Editing an antibody Fv against an archaeal elongation factor-like protein

The target is a translation elongation factor-like protein from unclassified Candidatus Micrarchaeota, possibly a single domain of it: MEKTEVGKVFNYFAKIGVAAINLTGDLKAGNRIYVESSEPFEQTVESMQIEHETVREAKAGDGIGMKMAKPCHKGNRIYKIVE

The starting binder is an antibody Fv with a heavy chain (HC) and a light chain (LC): VH: EVQLQQSGPELVKPGASVKMSCKASGYTETSIYIHWVKQKPGQGLEWIGYINLNRGYTKYNEKFKGKATLTSDKSSSTAYMELSSLTSEDSAVYYCARLSYEIYWGQGTLVTVSA VL: DIVMTQSPATLSVTPGDRVSLSCRASQSVGDALHWYRQKSHESPRLLIKYVDELESGIPSRFSGSGSGSDFTLSINSVEPEDVGVYYCQNVQYGRTTFGSGTKLEIK

Structure prediction before any mutation:
Amino acid sequence: MEKTEVGKVFNYFAKIGVAAINLTGDLKAGNRIYVESSEPFEQTVESMQIEHETVREAKAGDGIGMKMAKPCHKGNRIYKIVE
Amino acid sequence: EVQLQQSGPELVKPGASVKMSCKASGYTETSIYIHWVKQKPGQGLEWIGYINLNRGYTKYNEKFKGKATLTSDKSSSTAYMELSSLTSEDSAVYYCARLSYEIYWGQGTLVTVSA
Amino acid sequence: DIVMTQSPATLSVTPGDRVSLSCRASQSVGDALHWYRQKSHESPRLLIKYVDELESGIPSRFSGSGSGSDFTLSINSVEPEDVGVYYCQNVQYGRTTFGSGTKLEIK
Repeated sequence: MEKTEVGKVFNYFAKIGVAAINLTGDLKAGNRIYVESSEPFEQTVESMQIEHETVREAKAGDGIGMKMAKPCHKGNRIYKIVE
Repeated sequence: EVQLQQSGPELVKPGASVKMSCKASGYTETSIYIHWVKQKPGQGLEWIGYINLNRGYTKYNEKFKGKATLTSDKSSSTAYMELSSLTSEDSAVYYCARLSYEIYWGQGTLVTVSA
Repeated sequence: DIVMTQSPATLSVTPGDRVSLSCRASQSVGDALHWYRQKSHESPRLLIKYVDELESGIPSRFSGSGSGSDFTLSINSVEPEDVGVYYCQNVQYGRTTFGSGTKLEIK
């Protein structure tokens, strides 16, 4: 599996299942990501939020919120899967 | 620990401009979005807008377009707000804050507009 | 824009009282609602996030409830240190709006 690091989790809100992520690469809705947590997983990016406003794409240098399929932690790396 | 340190109080004349600062320090997860909030004496909290410190992207409350200008210096992790054409209605405490996901407030900057 | 209306505007209580502060949104805000207390000459302090999640370091006498457009902050036994102005905040729709505030004071 080829992947490129695109971000790092800086907080996780378990009640609502949202990770706050600092991006170092671009993401779009529909991208596949790999989450390097203690129990690693993949998911599709369905939506992202910038300050609670839904966006379909975000760029390196953005902070975003993203609904996560499984829990994650501060410091977990996020990779975009190359298809 | 994350801190938002704001510049000191300002006493200014009507018609002038003032520029205040908000420095983010102690953060490891970056304070990417800095919000600004106005509070007139004895009154509630009014959202002005935010700036993305990395990209300089801004979003404003329509009420404050033309009054407030948000800028940033990425290298110093500092956000700035300039208020123009000051009137007595601009006399207030102005807070900078993180308001999403992690909540932190600066200590506030008092602006007094006096003839 | 969403208008956040708080009631009562002022609440005078005796220490030990149980109180409820109301926040109503002009349209649904889901669960994107926070509560703050602001003491005189201080910055606002987060009490409760996402309707009912108590912030670390906030006493358990504080609780939140509600959904959609009607929300309540409860204090089950008011202490003298609880005086201040309480604000609700909506962050939905890419904007933040604050409620009108409820001033809590001791008789």

Numbering is sequential along each chain. Binder residues carry HC or LC, and unprefixed residues are the target's. The site spans several strands and loops, including a nonpolar patch around F10, F13 and A20, the stretch from I50 to E53, the stretch from K59 to G63, and a loop bearing K15 and I16. None of these binders has been made or tested, and all structures and binding effects are predictions. The starting design is the first running best.

What happens with HC S100A, which removes a CDR-H3 hydroxyl that hydrogen bonds to E51? The mutant is predicted to bind much more weakly, and it has no reliable pose. Alanine is close to serine in size, so the likely cost is leaving the E51 carboxylate short of a partner.

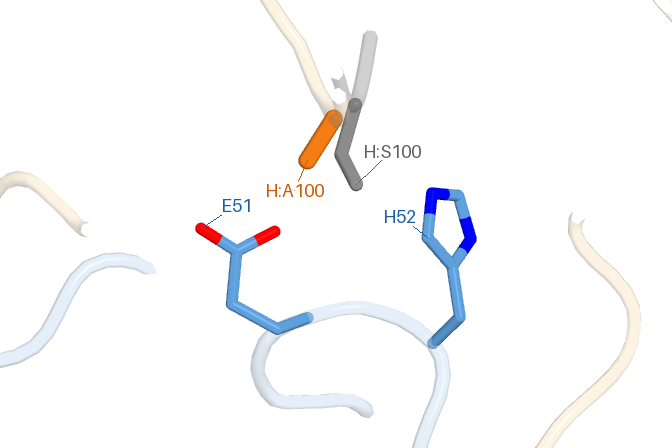
HC S100A beside target E51 and H52, with the old side chain gray, the new one orange and target residues blue. Dashes in these pictures mark polar contacts in a single prediction; a bond that most other predictions lack is treated as absent in the text.

How does HC R55K/LC D52S fare? HC R55 lies against K59 and G61 and forms a salt bridge with D62, while LC D52 pairs with K15. The predicted effect is strongly negative, and the binder's placement becomes uncertain. Both charge pairs are altered at once, so this mutant alone cannot assign the blame.

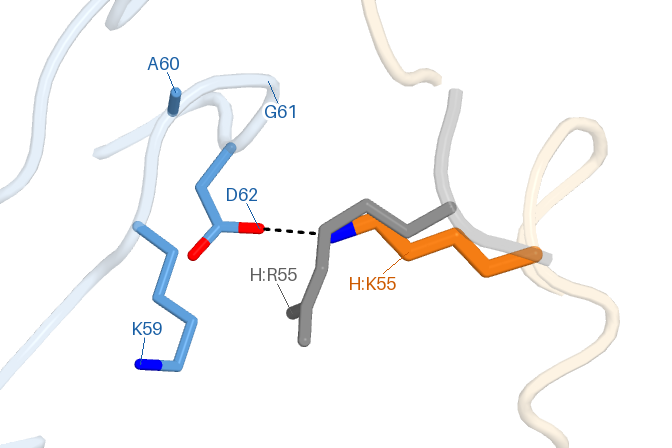
HC R55K with target K59, A60, G61 and D62.

What does HC E102F do to a CDR-H3 glutamate that rests on F10 and hydrogen bonds to N11? Predicted binding is far weaker, with no dependable pose. A ring might seem a natural neighbour for F10, but it cannot make the hydrogen bond and may be too bulky here.

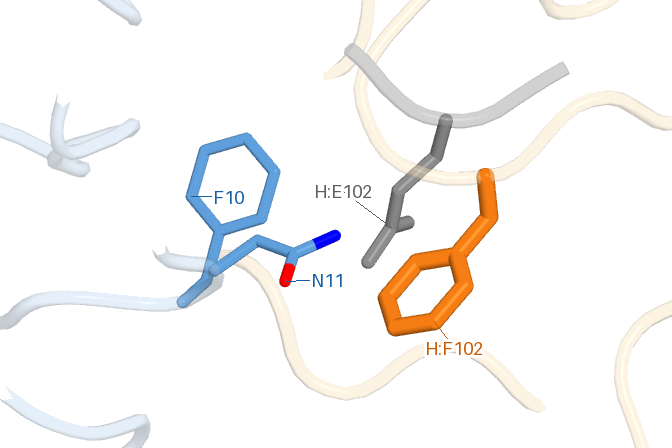
HC E102F, overlaid on the earlier design's pose, with target F10 and N11.

And HC I32G/Y33K, in CDR-H1? HC I32 touches N22, and HC Y33 covers I50, E51 and G63 while hydrogen bonding to the G63 backbone. This mutant is predicted to bind more weakly and cannot be placed with confidence. Losing the ring and loosening the loop with glycine are both plausible causes.

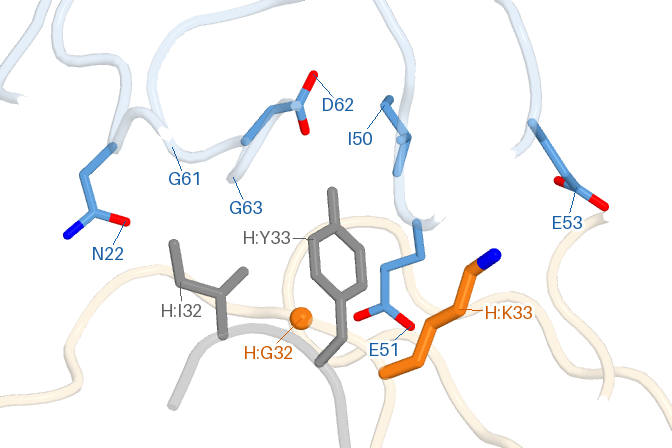
HC I32G/Y33K with target N22, I50, E51, E53 and G61 to G63.

What comes of HC R55Y/LC Y50F? The first edit replaces the arginine paired with D62, and the second takes the hydroxyl off a CDR-L2 ring lying on F13 and I16. The predicted effect is large and negative, and no convincing pose emerges. Tyrosine cannot form the salt bridge, which may be explanation enough, though the two edits are not separated.

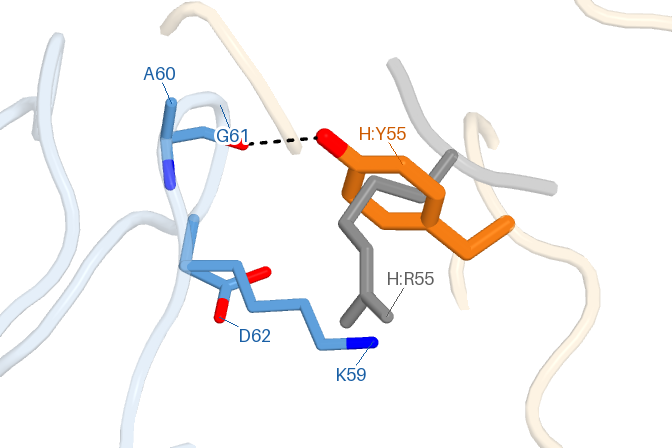
HC R55Y with target K59, A60, G61 and D62.

What about HC R55K alone, keeping a positive charge at the position that meets K59, G61 and D62? It is predicted to bind far more weakly, again without a trustworthy pose. Charge alone is evidently insufficient. Arginine's longer reach and flat guanidinium group probably let it lie along the target while engaging D62.

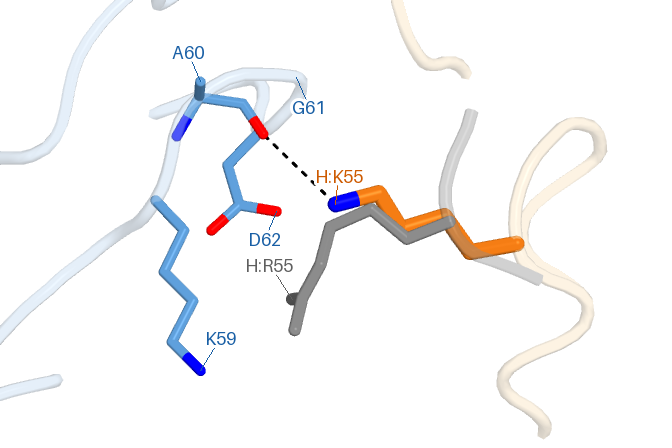
The single edit HC R55K with target K59 to D62.

How does LC D31N/Y93G turn out, given that LC D31 only grazes I16 and LC Y93 only grazes H52? The mutant is predicted to bind more tightly and becomes the running best, so both edits carry forward. LC N31 remains marginal, while LC G93 makes a backbone-to-backbone hydrogen bond with H52. Glycine may let CDR-L3 settle closer to the target, although neither edit is tried alone.

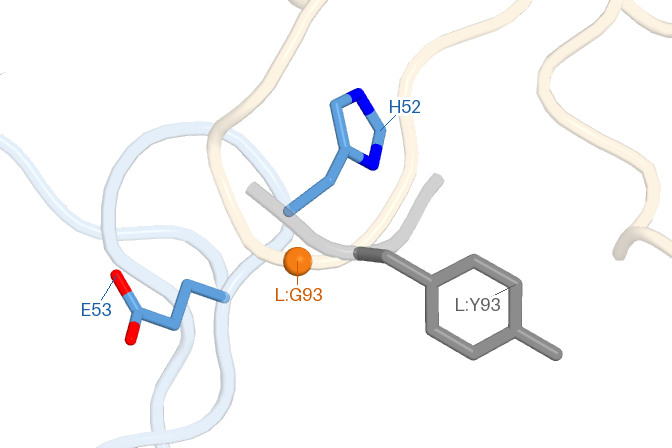
LC Y93G with target H52 and E53.

What follows from HC K59Y, at a CDR-H2 lysine that forms a salt bridge with E53? Predicted binding falls far below that of the running best, and the pose is uncertain. A neutral ring cannot balance the charge on E53, which suggests that this ion pair matters.

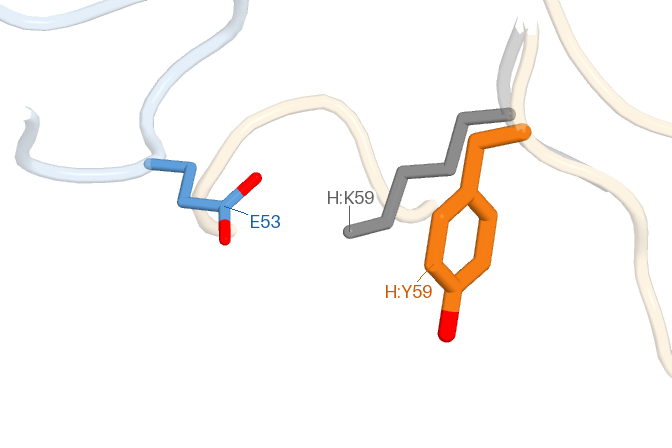
HC K59Y, overlaid on the earlier design's pose, with target E53.

What does LC D52S do by itself to the aspartate paired with K15? Predicted binding is about the same, and the edit is not kept. The serine only brushes K15. Elsewhere, HC Y101 gains contact with F10 and HC R55 loses contact with G61. This salt bridge appears dispensable, perhaps because water competes for it.

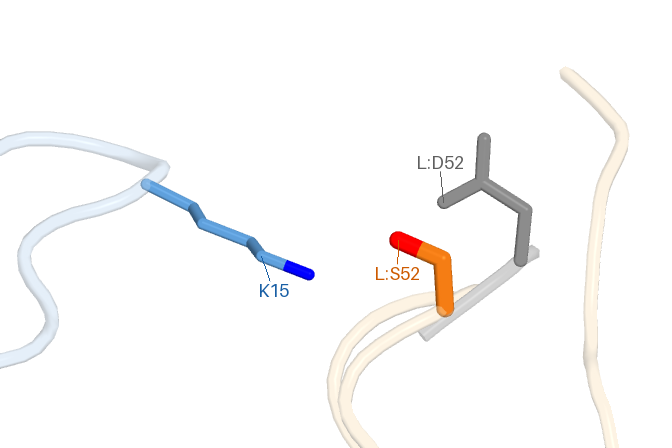
LC D52S with target K15.

And LC E53D, which shortens a CDR-L2 acid resting against K15? The predicted effect is positive, and this mutant takes over as the running best. LC D53 still rests against K15, so the contacts do not explain the gain. A shorter side chain might hold its charge more steadily near the lysine.

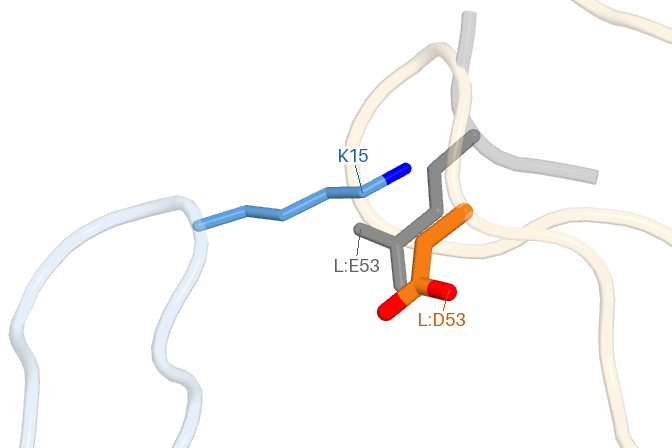
LC E53D with target K15.

How does HC Y101R fare, where the CDR-H3 tyrosine nestles among F13, A20, H52 and G65? The mutant is predicted to bind much more weakly and lacks a credible pose. This largely nonpolar surface probably suits a broad ring and offers little to compensate a buried charge.

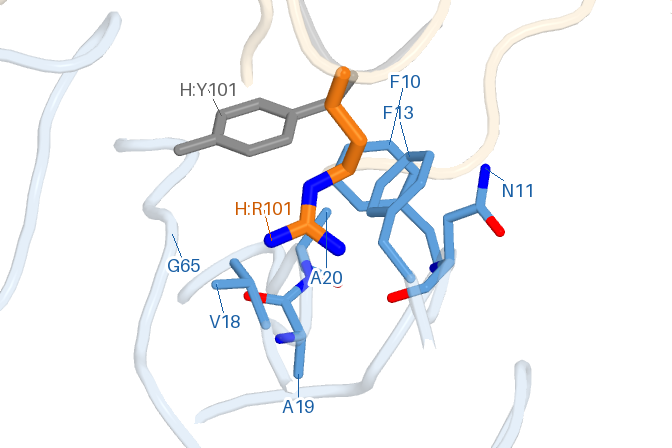
HC Y101R, overlaid on the earlier design's pose, with target F10, N11, F13, V18, A19, A20 and G65.

What happens with LC G93D, at the glycine whose backbone bonds to that of H52? The predicted effect is strongly negative. The hydrogen bond survives, so the contacts alone do not account for the loss. Aspartate may strain the loop or bring negative charge too near E51 and E53.

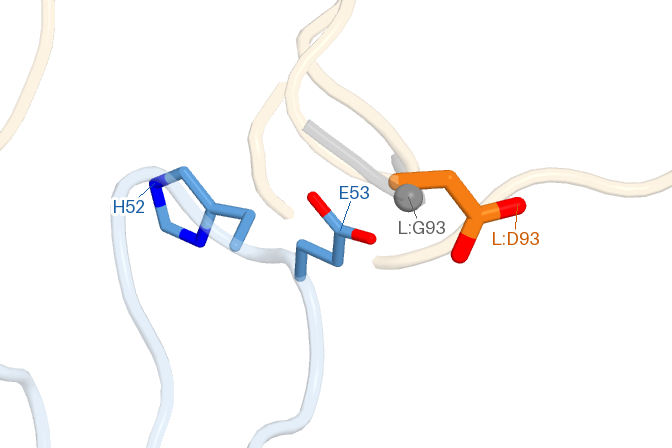
LC G93D with target H52 and E53.

What about HC R55M/K59T, which replaces the residues paired with D62 and E53, respectively? Binding is predicted to be far weaker, with no well-defined pose. Neither methionine nor threonine can form a salt bridge, and the result agrees with the single edits at both positions.

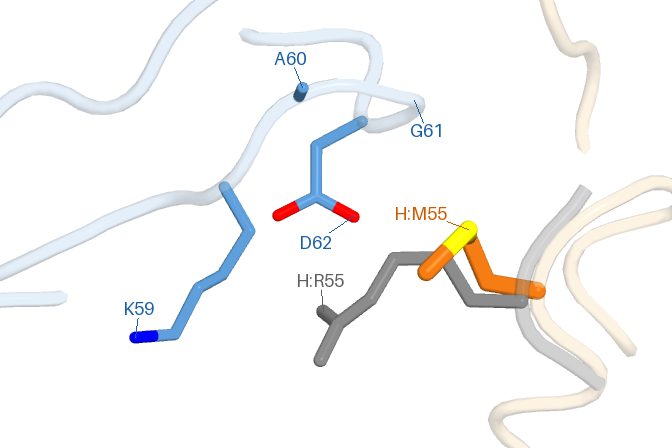
HC R55M, overlaid on the earlier design's pose, with target K59 to D62.

How does HC N54L/K59H do? HC N54 sits against G61 and hydrogen bonds to its backbone, and HC K59 pairs with E53. The predicted effect is again heavily negative, and the binder's position is unclear. Leucine has no polar group for G61, and histidine is shorter than lysine and mostly neutral, so either edit could be responsible.

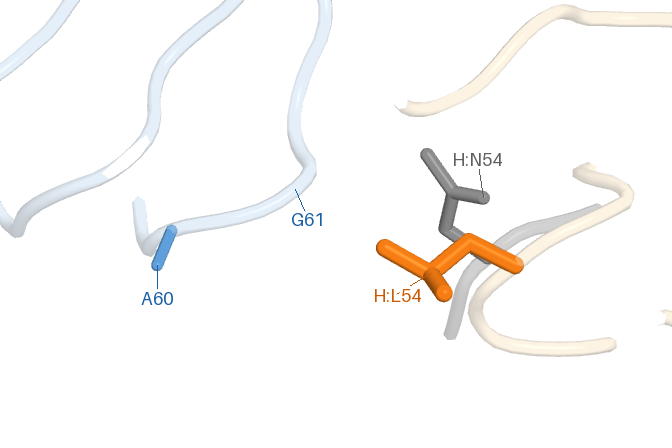
HC N54L with target A60 and G61.

What comes of HC Y57W/Y101H? HC Y57 makes only glancing contact with I50 and D62, whereas HC Y101 lies on F13, A20, H52 and G65. The mutant is predicted to bind much more weakly, and in a different pose. HC W57 now meets K3, Y34 and I81, while HC H101 touches E39 and K70 and hydrogen bonds to the backbone of E39 and P40. The smaller, more polar histidine may fail to hold the original patch, though the tryptophan could also contribute.

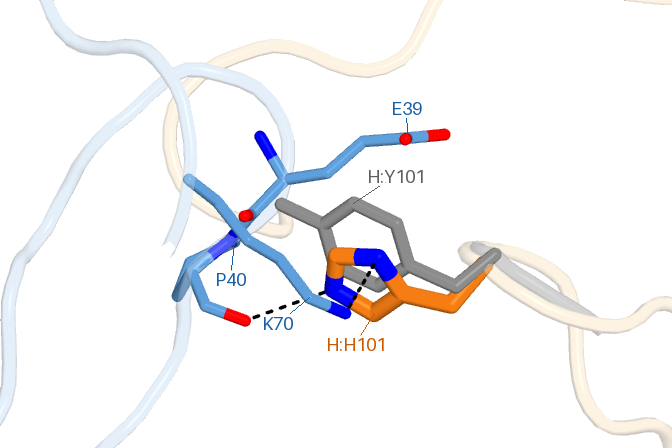
HC Y101H with target E39, P40 and K70, with the earlier binder overlaid on the mutant's pose.

And HC Y33A/H35K? HC Y33 spans I50, E51 and G63, and HC H35 hydrogen bonds to E51. Predicted binding weakens sharply. HC A33 retains contact only with E51, HC K35 scarcely reaches it, and HC N52 loses its hydrogen bond to D62. A nearby positive charge apparently cannot make up for the lost ring and hydrogen bonds, though each edit's share is unknown.

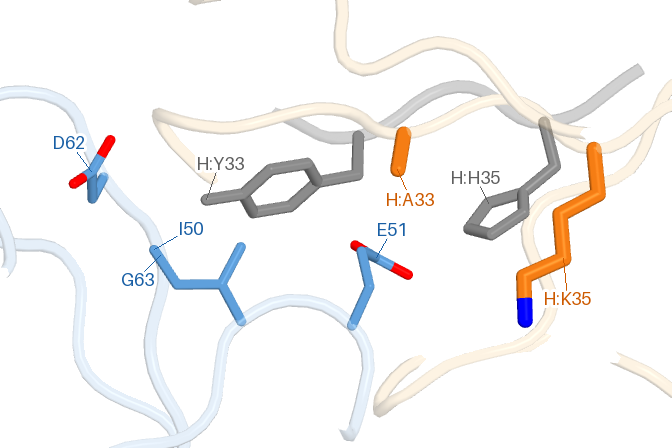
HC Y33A/H35K with target I50, E51, D62 and G63.

What does LC Q92H do at a CDR-L3 position that just skims H52? The predicted effect is neutral, and the running best stands. The histidine makes no lasting contact with the target, suggesting that this side chain contributes little.

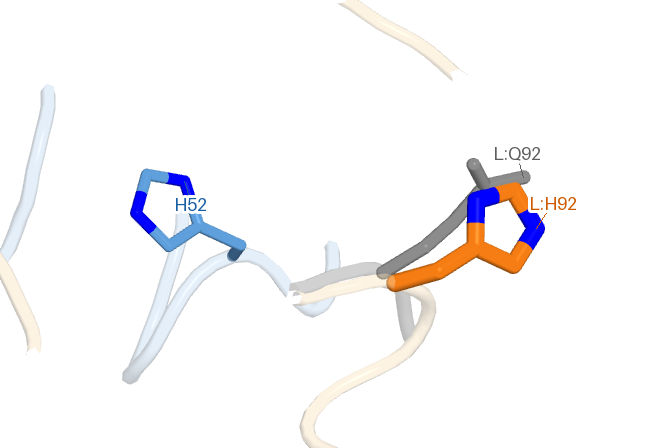
LC Q92H with target H52.

How does HC I32P turn out, at the CDR-H1 isoleucine that touches N22? The mutant is predicted to bind more tightly and becomes the running best. The proline sits against G63. HC T30 gains a backbone hydrogen bond to N22, HC S31 gains contact with F10, and LC D52 adds a backbone hydrogen bond to K15. Proline probably steadies the loop in a shape that fits the target.

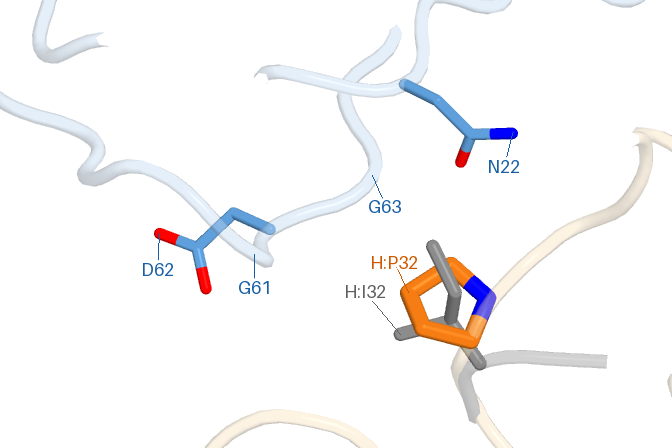
HC I32P with target N22, G61, D62 and G63.

The best design overall carries HC I32P and LC D31N/E53D/Y93G. It is predicted to bind far more tightly than the start, with a confidently modelled interface: VH: EVQLQQSGPELVKPGASVKMSCKASGYTETSPYIHWVKQKPGQGLEWIGYINLNRGYTKYNEKFKGKATLTSDKSSSTAYMELSSLTSEDSAVYYCARLSYEIYWGQGTLVTVSA VL: DIVMTQSPATLSVTPGDRVSLSCRASQSVGNALHWYRQKSHESPRLLIKYVDDLESGIPSRFSGSGSGSDFTLSINSVEPEDVGVYYCQNVQGGRTTFGSGTKLEIK

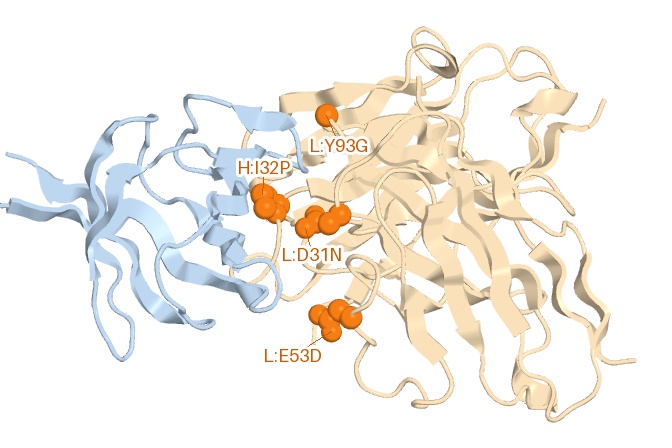
The final complex, with the target pale blue, the binder pale orange and side chains that differ from the start as orange spheres.

What does this target want from a binder? The predictions favor an aromatic ring, tyrosine at HC Y101, on the patch formed by F10, F13, A20, H52 and G65. HC Y33 over I50, E51 and G63 and LC Y50 against F13, I16 and H52 also line the interface, though they are edited only in combination. The acidic residues call for well-placed partners: the HC S100 hydroxyl and HC H35 for E51, arginine at HC R55 and the amide of HC N52 for D62, and lysine at HC K59 for E53.

The predicted gains come from edits around that core. They favor proline at HC position 32, aspartate at LC position 53, and glycine at LC position 93, gained together with LC N31. In the final model, LC G93 and LC G94 bond backbone to backbone with H52 and E51. LC D52 and LC Q92 each tolerate the substitution tried.

The predictions argue against stripping the partners from E51, E53 or D62, and even against lysine in place of HC R55. They also disfavor arginine in place of HC Y101, phenylalanine in place of HC E102, and aspartate in place of LC G93.